# Substitutions in a minibinder against dual specificity protein phosphatase 15

The target was dual specificity protein phosphatase 15.

Target sequence: MGNGMNKVLPGLYLGNFIDAKDLEQLSRNKITHIISIHESPQPLLQEMTYLRIPLPDTPEANIKKHFKECISFIHYCRLHGGNCLVHCLAGISRSTTIVVAYVMAVTELSWQEVLQAVRAVRPIANPNPGFKQQLEEFGHGPARKIHRHLEQRYGADTFNDEEEIRLLLPADREGTDGPLQGLVPRSRDIKNTVPFLLRVKQTFSCIPTCLK

Starting binder sequence: NDEELEEELELYIQMYKEYYRSLKSALKAGKNGEDEDFTEEDEKDIKKEMKKLKKRIKLSKKKLKKVRKRIKKKQ

Predicted complex (target, then binder):
């Protein structure tokens, strides 16, 4: 079992395809909605609501054309008390890009700021360079437009998503002098560029089907 | 059935390759001094994990080849 799925916001999780079929994790995190971003078919679990996007992980792939649909799916899920898992194969590039786009649309943070926060909970998260360029373009107008559309359609929500995202950042990364500064462990020992992948642990479960 | 096994093996192989590339990139960044927190133990751990992934890819590809032969015989 790799690192498992990671919570990015209340009601929003990021993971790999093993997480997406791991019934224990899905039950524990009360997942009701799944966005699946990869080219291959997969079994659909009973009682889950799926959005399936066949897309390769290449810089040339047009992921931004799916942003509005994915953002609406995630936001609707969260507004109705559901929990959404966004996954691709490894949970590195495609699913991260969609999660970053969503957070940009519901906050006023840049993709760099959002990715920094996502990497605090999932250190391997890293959109490919073409997806980073598409996120940059998204931040120069389209993210604000979608934000206004969500507010017009659903009204103001009670999510404090910008505050929630900022809580993911280590205190030293923000350089804050707040009252909690001295109560948090030194970030140098906790700073986590890619800890599970770099520190020995197997990041995913074995495939015993190869024994036949 | 064999068609489902073929699809599952293809997914795992692609996933292993994505992790392998990520580890290779992290290793390169660390060896180039681009990561001040990168230690000799991190290097050893990354190389060990990369070796495991390479072995899993090889074994999965071998099994995939056998599964594809079985599917072809049924046609």
């Amino acid at each position: 079992m790799g690192n498992g799925m990671n919570k990015v916001l209340p009601g929003l999780y990021l993971g790999n395809f093993i997480d997406a079929k791991d019934l224990e994790q899905l039950s524990r995190n009360k997942i009701t909605h799944i966005i699946s971003i990869h080219e291959s078919p997969q079994p659909l679990l009973q009682e889950m609501t799926y959005l399936r996007i066949p897309l390769p992980d290449t810089p040339e792939a047009n992921i931004k054309k799916h942003f509005k649909e994915c953002i609406s799916f995630i936001h609707y899920c969260r507004l109705h008390g559901g929990n959404c898992l966004v996954h691709c194969l490894a949970g590195i590039s495609r699913s991260t890009t969609i999660v970053v786009a969503y957070v940009m649309a519901v906050t006023e943070l840049s993709w760099q700021e959002v990715l920094q926060a996502v990497r605090a909970v999932r250190p391997i998260a890293n959109p490919n360079p073409g997806f980073k360029q598409q996120l940059e373009e998204f931040g120069h107008g389209p993210a604000r437009k979608i934000h206004r559309h969500l507010e017009q359609r659903y009204g103001a929500d009670t999510f404090n998503d910008e505050e929630e995202i900022r809580l993911l950042l280590p205190a030293d990364r923000e350089g804050t002098d707040g009252p909690l500064q001295g109560l948090v462990p030194r970030s140098r020992d906790i700073k986590n560029t890619v800890p599970f992948l770099l520190r020995v642990k197997q990041t995913f479960s074995c495939i015993p089907t190869c024994l036949k | 059935n064999d068609e489902e096994l073929e699809e599952e093996l293809e997914l795992y192989i692609q996933m292993y390759k994505e992790y392998y590339r990520s580890l290779k990139s992290a290793l390169k960044a660390g060896k180039n001094g681009e990561d001040e927190d990168f230690t000799e133990e991190d290097e050893k751990d990354i190389k060990k994990e990369m070796k495991k992934l390479k072995k899993r890819i090889k074994l999965s590809k071998k099994k995939l080849k056998k599964v594809r032969k079985r599917i072809k015989k049924k046609q």

All structures were predicted, and the binding outcomes were computed from them rather than measured.

## Trial 1: Asp45→Ile, Ile46→Phe, Lys52→Leu

In binder helix 2, Ile46, which grazed target Leu197, became phenylalanine, while Asp45 and Lys52, neither in steady contact, became isoleucine and leucine. The result was a predicted loss, so the starting design remained the incumbent. Phe46 packed against target Leu197, Val200 and Lys201, and Ile45 also reached that lysine, but these added contacts did not explain the loss.

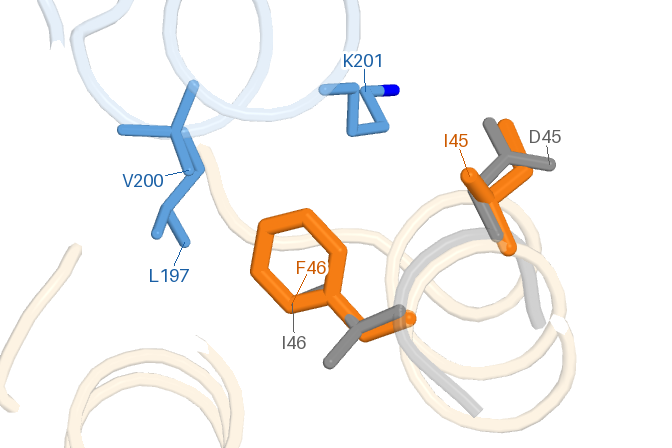
Ile46→Phe and Asp45→Ile beside target Leu197, Val200 and Lys201, with old side chains gray, new ones orange and target residues blue. The close-ups each come from a single predicted structure, whose polar contacts are dashed; the text follows the consensus of the predictions, so the two can differ.

## Trial 2: Glu18→Phe, Lys52→Tyr, Leu53→His

Phenylalanine replaced Glu18 in helix 1, which had formed a salt bridge with target Arg94 and a hydrogen bond to the Ala90 backbone. Lys52 became tyrosine, and Leu53, against target Phe204, became histidine. A large predicted loss ruled the variant out. It could not be placed confidently on the target, possibly because phenylalanine cannot reproduce the glutamate's polar bonds.

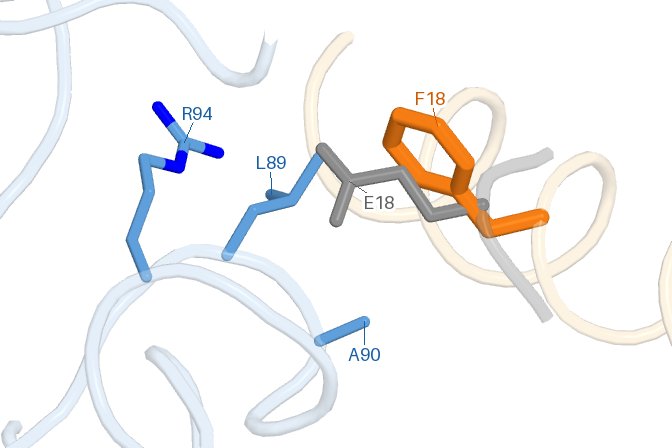
Glu18→Phe with target Leu89, Ala90 and Arg94.

## Trial 3: Tyr19→Gln, Ala26→Glu, Arg56→Tyr

In helix 1, glutamine replaced Tyr19, which had hydrogen-bonded to target Asn16 and Ala90 and touched Ile124 and Phe204, and glutamate replaced the unengaged Ala26. Arg56 in helix 2, brushing target Phe204 and Ile207, became tyrosine. The combination was expected to enhance affinity and became the incumbent. Glu26 formed a salt bridge with target Arg119, Tyr56 lay against target Ile207, and Gln19 retained target Phe204. The new charge pair and packing may have outweighed the lost hydrogen bonds, although no substitution was isolated.

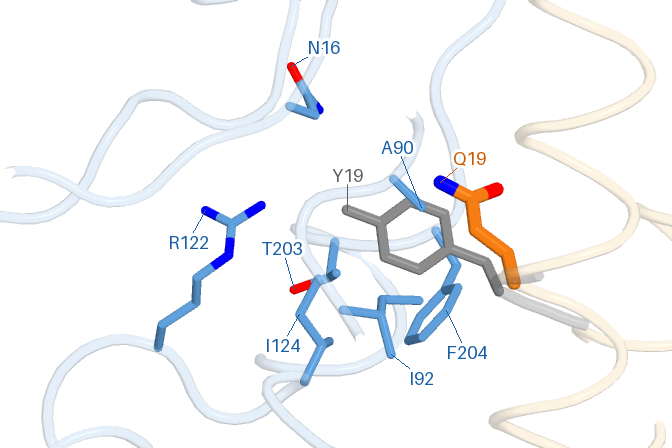
Tyr19→Gln among target Asn16, Ala90, Ile124 and Phe204.

## Trial 4: Tyr16→Phe, Ser22→Leu, Glu49→Tyr

In helix 1, Tyr16, against target Pro208 and Leu211, became phenylalanine, and Ser22, against target Ile92, became leucine. Tyrosine replaced Glu49, a helix 2 contact for target Val200 and Phe204. The incumbent stayed, as the trial gave a predicted loss. Phe16 met target Thr203 and Leu211, Tyr49 added target Leu197, and Leu22 switched to target Arg199, perhaps being too bulky for the serine's place.

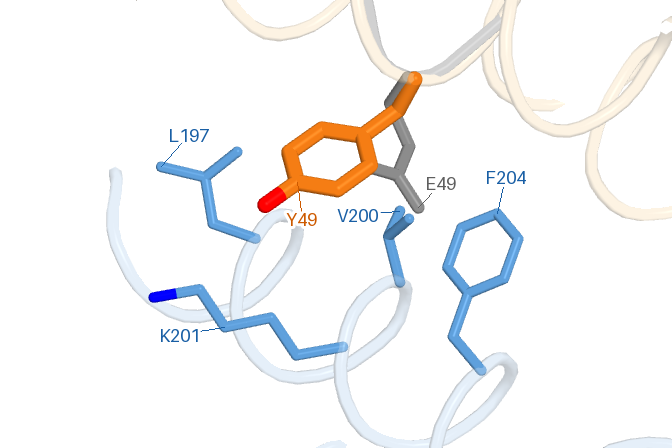
Glu49→Tyr near target Leu197, Val200, Lys201 and Phe204.

## Trial 5: Glu8→Lys, Met15→His, Glu49→His

Histidine replaced both Glu49 and Met15, a helix 1 residue nestled against target Phe17, Ile18 and Ala90. Glu8, lightly touching target Lys21 and Cys210, became lysine. These substitutions were expected to reduce affinity sharply and were dropped. No reliable binding arrangement emerged; a polar ring on a hydrophobic patch and a positive charge near target Lys21 were plausible causes.

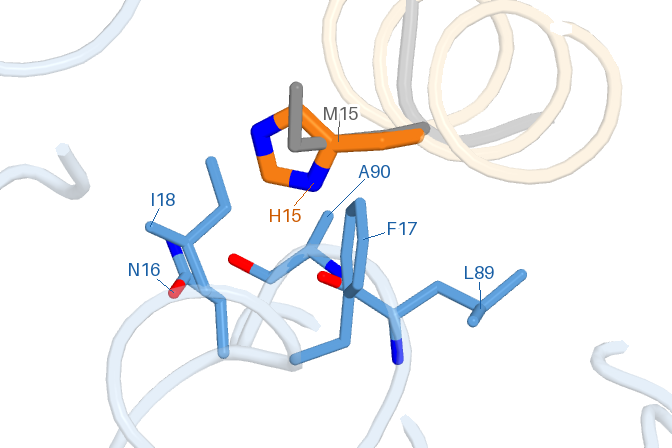
Met15→His with target Phe17, Ile18, Leu89 and Ala90.

## Trial 6: Asp37→Tyr, Asp45→Leu, Lys63→Met

Loop residue Asp37, grazing target Arg188, became tyrosine. In helix 2, leucine replaced Asp45, then against target Leu197, and methionine replaced Lys63, hydrogen-bonded to the target backbone at Cys210 and Lys212. Predicted affinity was essentially unchanged, and the incumbent was kept. The binder shifted, bringing Tyr37 to target Pro179 and Met63 to target Val200 and Lys201, so new packing may have offset the lost bonds.

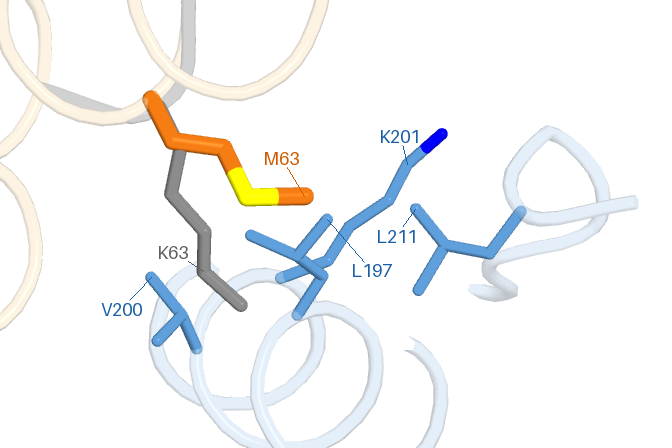
Lys63→Met with target Leu197, Val200, Lys201 and Leu211.

## Trial 7: Glu4→Ala, Gln14→Glu, Glu18→Gln

Along helix 1, the unengaged Glu4 became alanine, Gln14 on target Leu89 became glutamate, and Glu18, paired with target Arg94 but close to the acidic Asp57, became glutamine. A predicted loss followed, and none was retained. Glu14 still touched target Leu89, while Gln18 rested on target Ala90 without the salt bridge or backbone hydrogen bond. Those bonds may have mattered more than relief from charge repulsion.

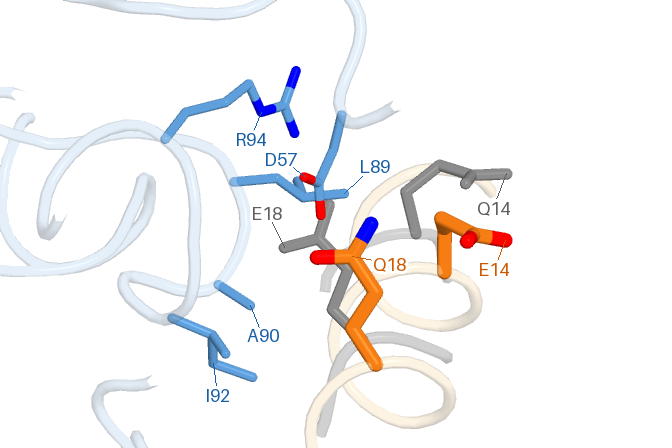
Glu18→Gln and Gln14→Glu beside target Asp57, Leu89, Ala90 and Arg94.

## Trial 8: Asp42→Gln, Ile46→Leu, Leu53→Gln

In helix 2, Asp42 and Ile46, both against target Phe196, became glutamine and leucine, and Leu53, by then without a steady partner, became glutamine. The trial yielded a predicted gain, and all three were carried forward. Gln42 and Leu46 settled on target Leu197, while Gln53 packed against target Phe204 and hydrogen-bonded to its backbone. Binder Leu23 and Phe38 picked up target Val200 and Phe196, respectively. Together, the substitutions probably seated the binder better along this target helix.

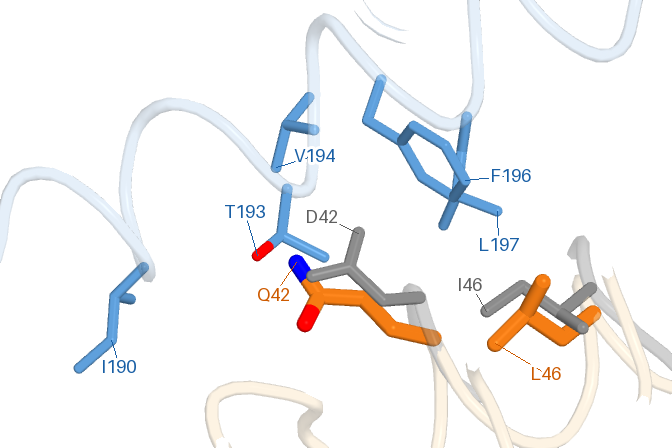
Asp42→Gln and Ile46→Leu near target Thr193, Phe196 and Leu197.

## Trial 9: Glu4→Gln, Gln14→Glu, Ser22→Ala

Glutamine replaced the free Glu4, glutamate replaced Gln14 on target Leu89, and alanine replaced Ser22 on target Ile92. This set was expected to reduce affinity and was not adopted. Both contacts survived, although binder Tyr16 lost a hydrogen bond to the target Cys206 backbone. Glu14 may have added unwelcome negative charge where binder Glu18 already approached target Asp57.

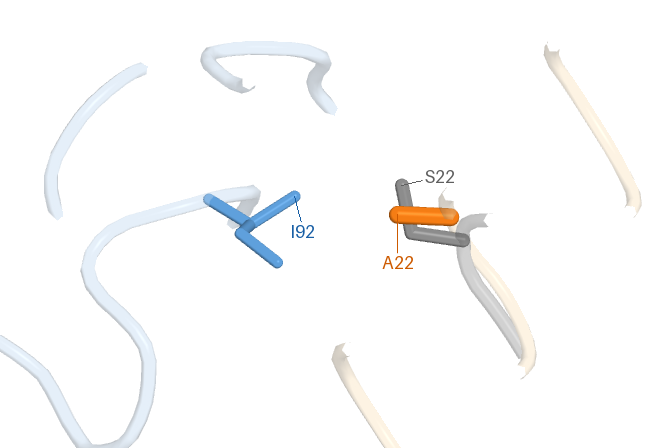
Ser22→Ala next to target Ile92.

## Trial 10: Glu8→Asp, Gln14→Glu, Ser22→Ala

The same substitutions at binder positions 14 and 22 were combined with aspartate in place of Glu8, the salt-bridge partner of target Lys21. The incumbent stood after a predicted loss. Asp8 preserved the bridge, but Ala22 only skimmed target Ile92, and binder Met15 left target Phe17. The repeated outcome cast suspicion on the two shared substitutions without separating them.

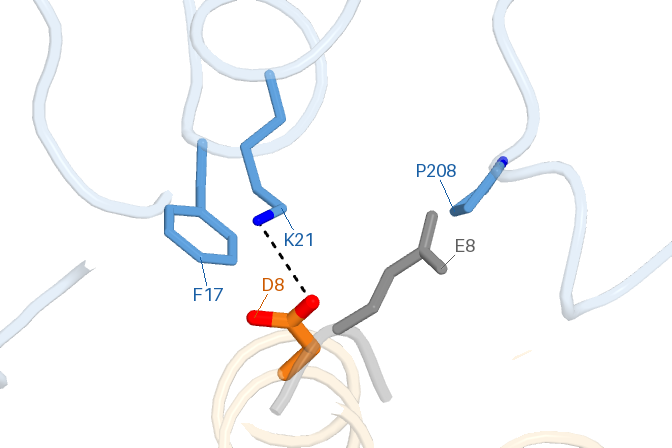
Glu8→Asp with target Phe17, Lys21 and Pro208.

## Trial 11: Tyr16→Val, Asp37→Trp, Tyr56→Gln

Tyr16, bonded to the target Cys206 backbone, became valine; Asp37, brushing target Thr193, became tryptophan; and Tyr56, on target Ser205 and Ile207, became glutamine. The variant showed a predicted loss and was set aside. Trp37 reached target Phe196, but Val16 had no stable contact and Gln56 scarcely met target Ile207. The loop contact apparently could not compensate for removing both tyrosines.

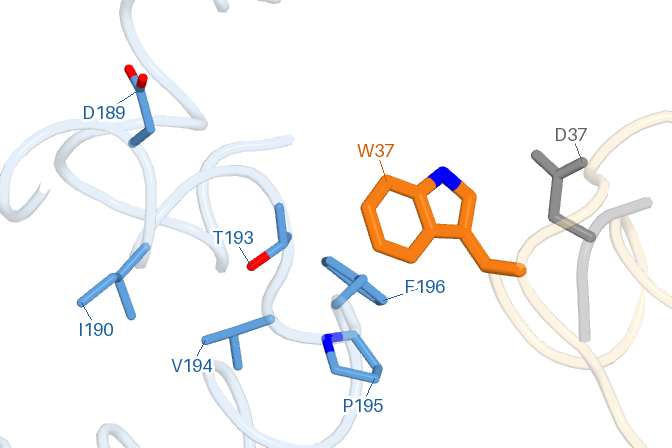
Asp37→Trp near target Thr193, Pro195 and Phe196.

## Trial 12: Asp37→Glu, Gln42→Ile, Glu49→Leu

Asp37 in the loop was lengthened to glutamate, while Gln42 on target Leu197 and Glu49 on target Val200 became isoleucine and leucine. The predicted loss was large, leaving the incumbent in place. Glu37 was unengaged, Ile42 only grazed target Leu197, and Leu49 moved to target Lys201 and Phe204. Helix 1 also lost packing against target Leu89 and Val200, suggesting that the disturbance spread across the interface.

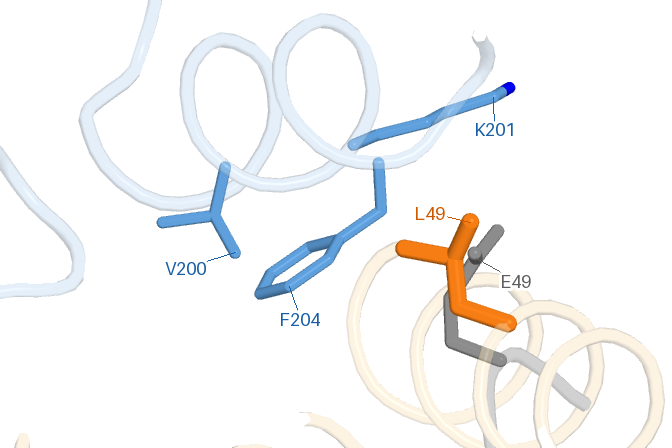
Glu49→Leu beside target Val200, Lys201 and Phe204.

## Trial 13: Gln14→Glu, Glu18→Ala, Lys66→Glu

Alanine replaced Glu18, the partner of target Arg94, and glutamate replaced both Gln14 on target Leu89 and the noncontacting Lys66 in helix 2. The substitutions were expected to reduce affinity greatly and were discarded. The binder shifted, with Ala18 making only glancing contact with target Ala90 and Ile92. Glu14 did not take over the salt bridge, whose absence probably contributed.

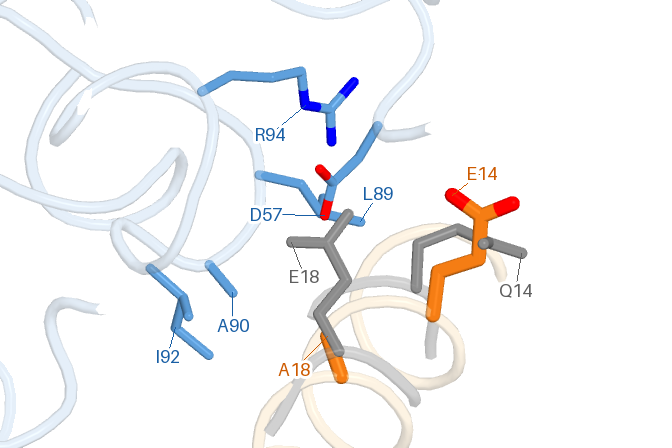
Glu18→Ala and Gln14→Glu among target Asp57, Leu89, Ile92 and Arg94.

## Trial 14: Glu8→Leu, Gln19→Tyr, Asp37→Leu

Gln19, against target Phe204, reverted to tyrosine, and leucine replaced both Glu8, paired with target Lys21, and Asp37, near target Thr193. This produced a predicted loss, so the incumbent remained. Tyr19 packed against target Ile92, Ile124, Val200 and Phe204 and gained a backbone hydrogen bond, while Leu8 touched target Phe17. Losing the salt bridge, along with binder Leu23's contact with target Val200, may have outweighed these additions.

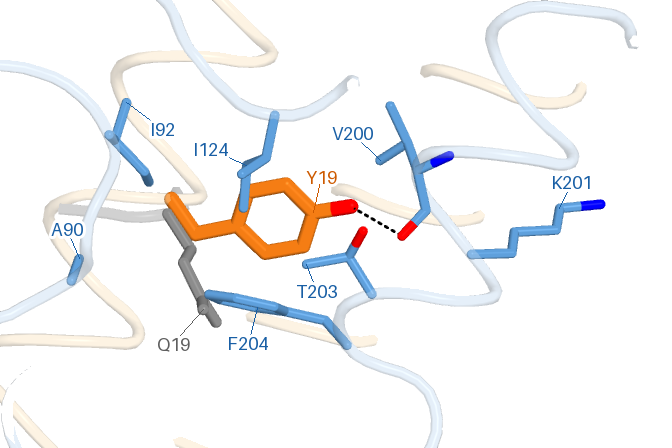
Gln19→Tyr among target Ile92, Ile124, Val200 and Phe204.

## Trial 15: Leu23→Ile, Phe38→Met, Glu49→Arg

Leu23 in helix 1, against target Val200 and Phe204, became isoleucine; loop residue Phe38, against target Thr193 and Phe196, became methionine; and Glu49 on target Val200 became arginine. The variant was rejected with a large predicted loss. Ile23 kept only target Phe204, Met38 disengaged, and Arg49 lay against target Val200, Lys201 and Phe204. Binder Asp45 lost its salt bridge to that lysine. Thinner packing and adjacent positive charges were both possible causes.

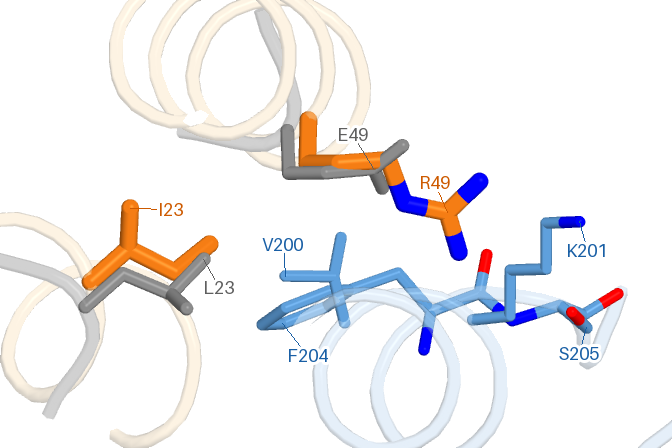
Glu49→Arg and Leu23→Ile with target Val200, Lys201 and Phe204.

## The final design

The best design came from trial 8 and combined Tyr19→Gln, Ala26→Glu, Asp42→Gln, Ile46→Leu, Leu53→Gln and Arg56→Tyr. It showed a large predicted gain over the start, with a confidently modelled interface.

Final binder sequence: NDEELEEELELYIQMYKEQYRSLKSELKAGKNGEDEDFTEEQEKDLKKEMKKQKKYIKLSKKKLKKVRKRIKKKQ

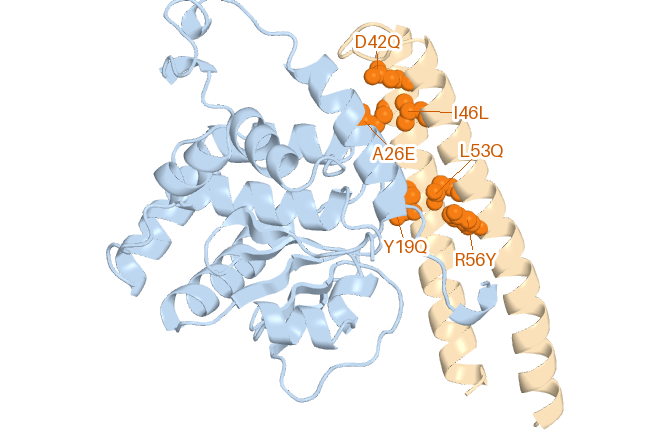
The final complex, with the target pale blue, the binder pale orange and side chains differing from the start as orange spheres.

## What the target wants from a binder

In helix 1, the predictions favored hydrophobic side chains at positions 11, 12 and 15 around target Phe17 and Ile18, and leucine at 23 against target Val200 and Phe204. Glutamates at 8, 18 and 26 paired with target Lys21, Arg94 and Arg119, respectively. Neutral, polar residues suited the positions between them: Gln14, Tyr16, Gln19 and Ser22.

Elsewhere, the favored binder placed Phe38 on target Phe196, Gln42 and Leu46 on target Leu197, Gln53 at the target Phe204 backbone, and Tyr56 on target Ile207.

The predictions argued against replacing binder Glu18 or Glu49 or introducing glutamate at 14, since every such trial gave a loss. Extra hydrophobic bulk often added contacts without improving predicted affinity. Because substitutions always came in groups, these preferences for individual positions remained inferences.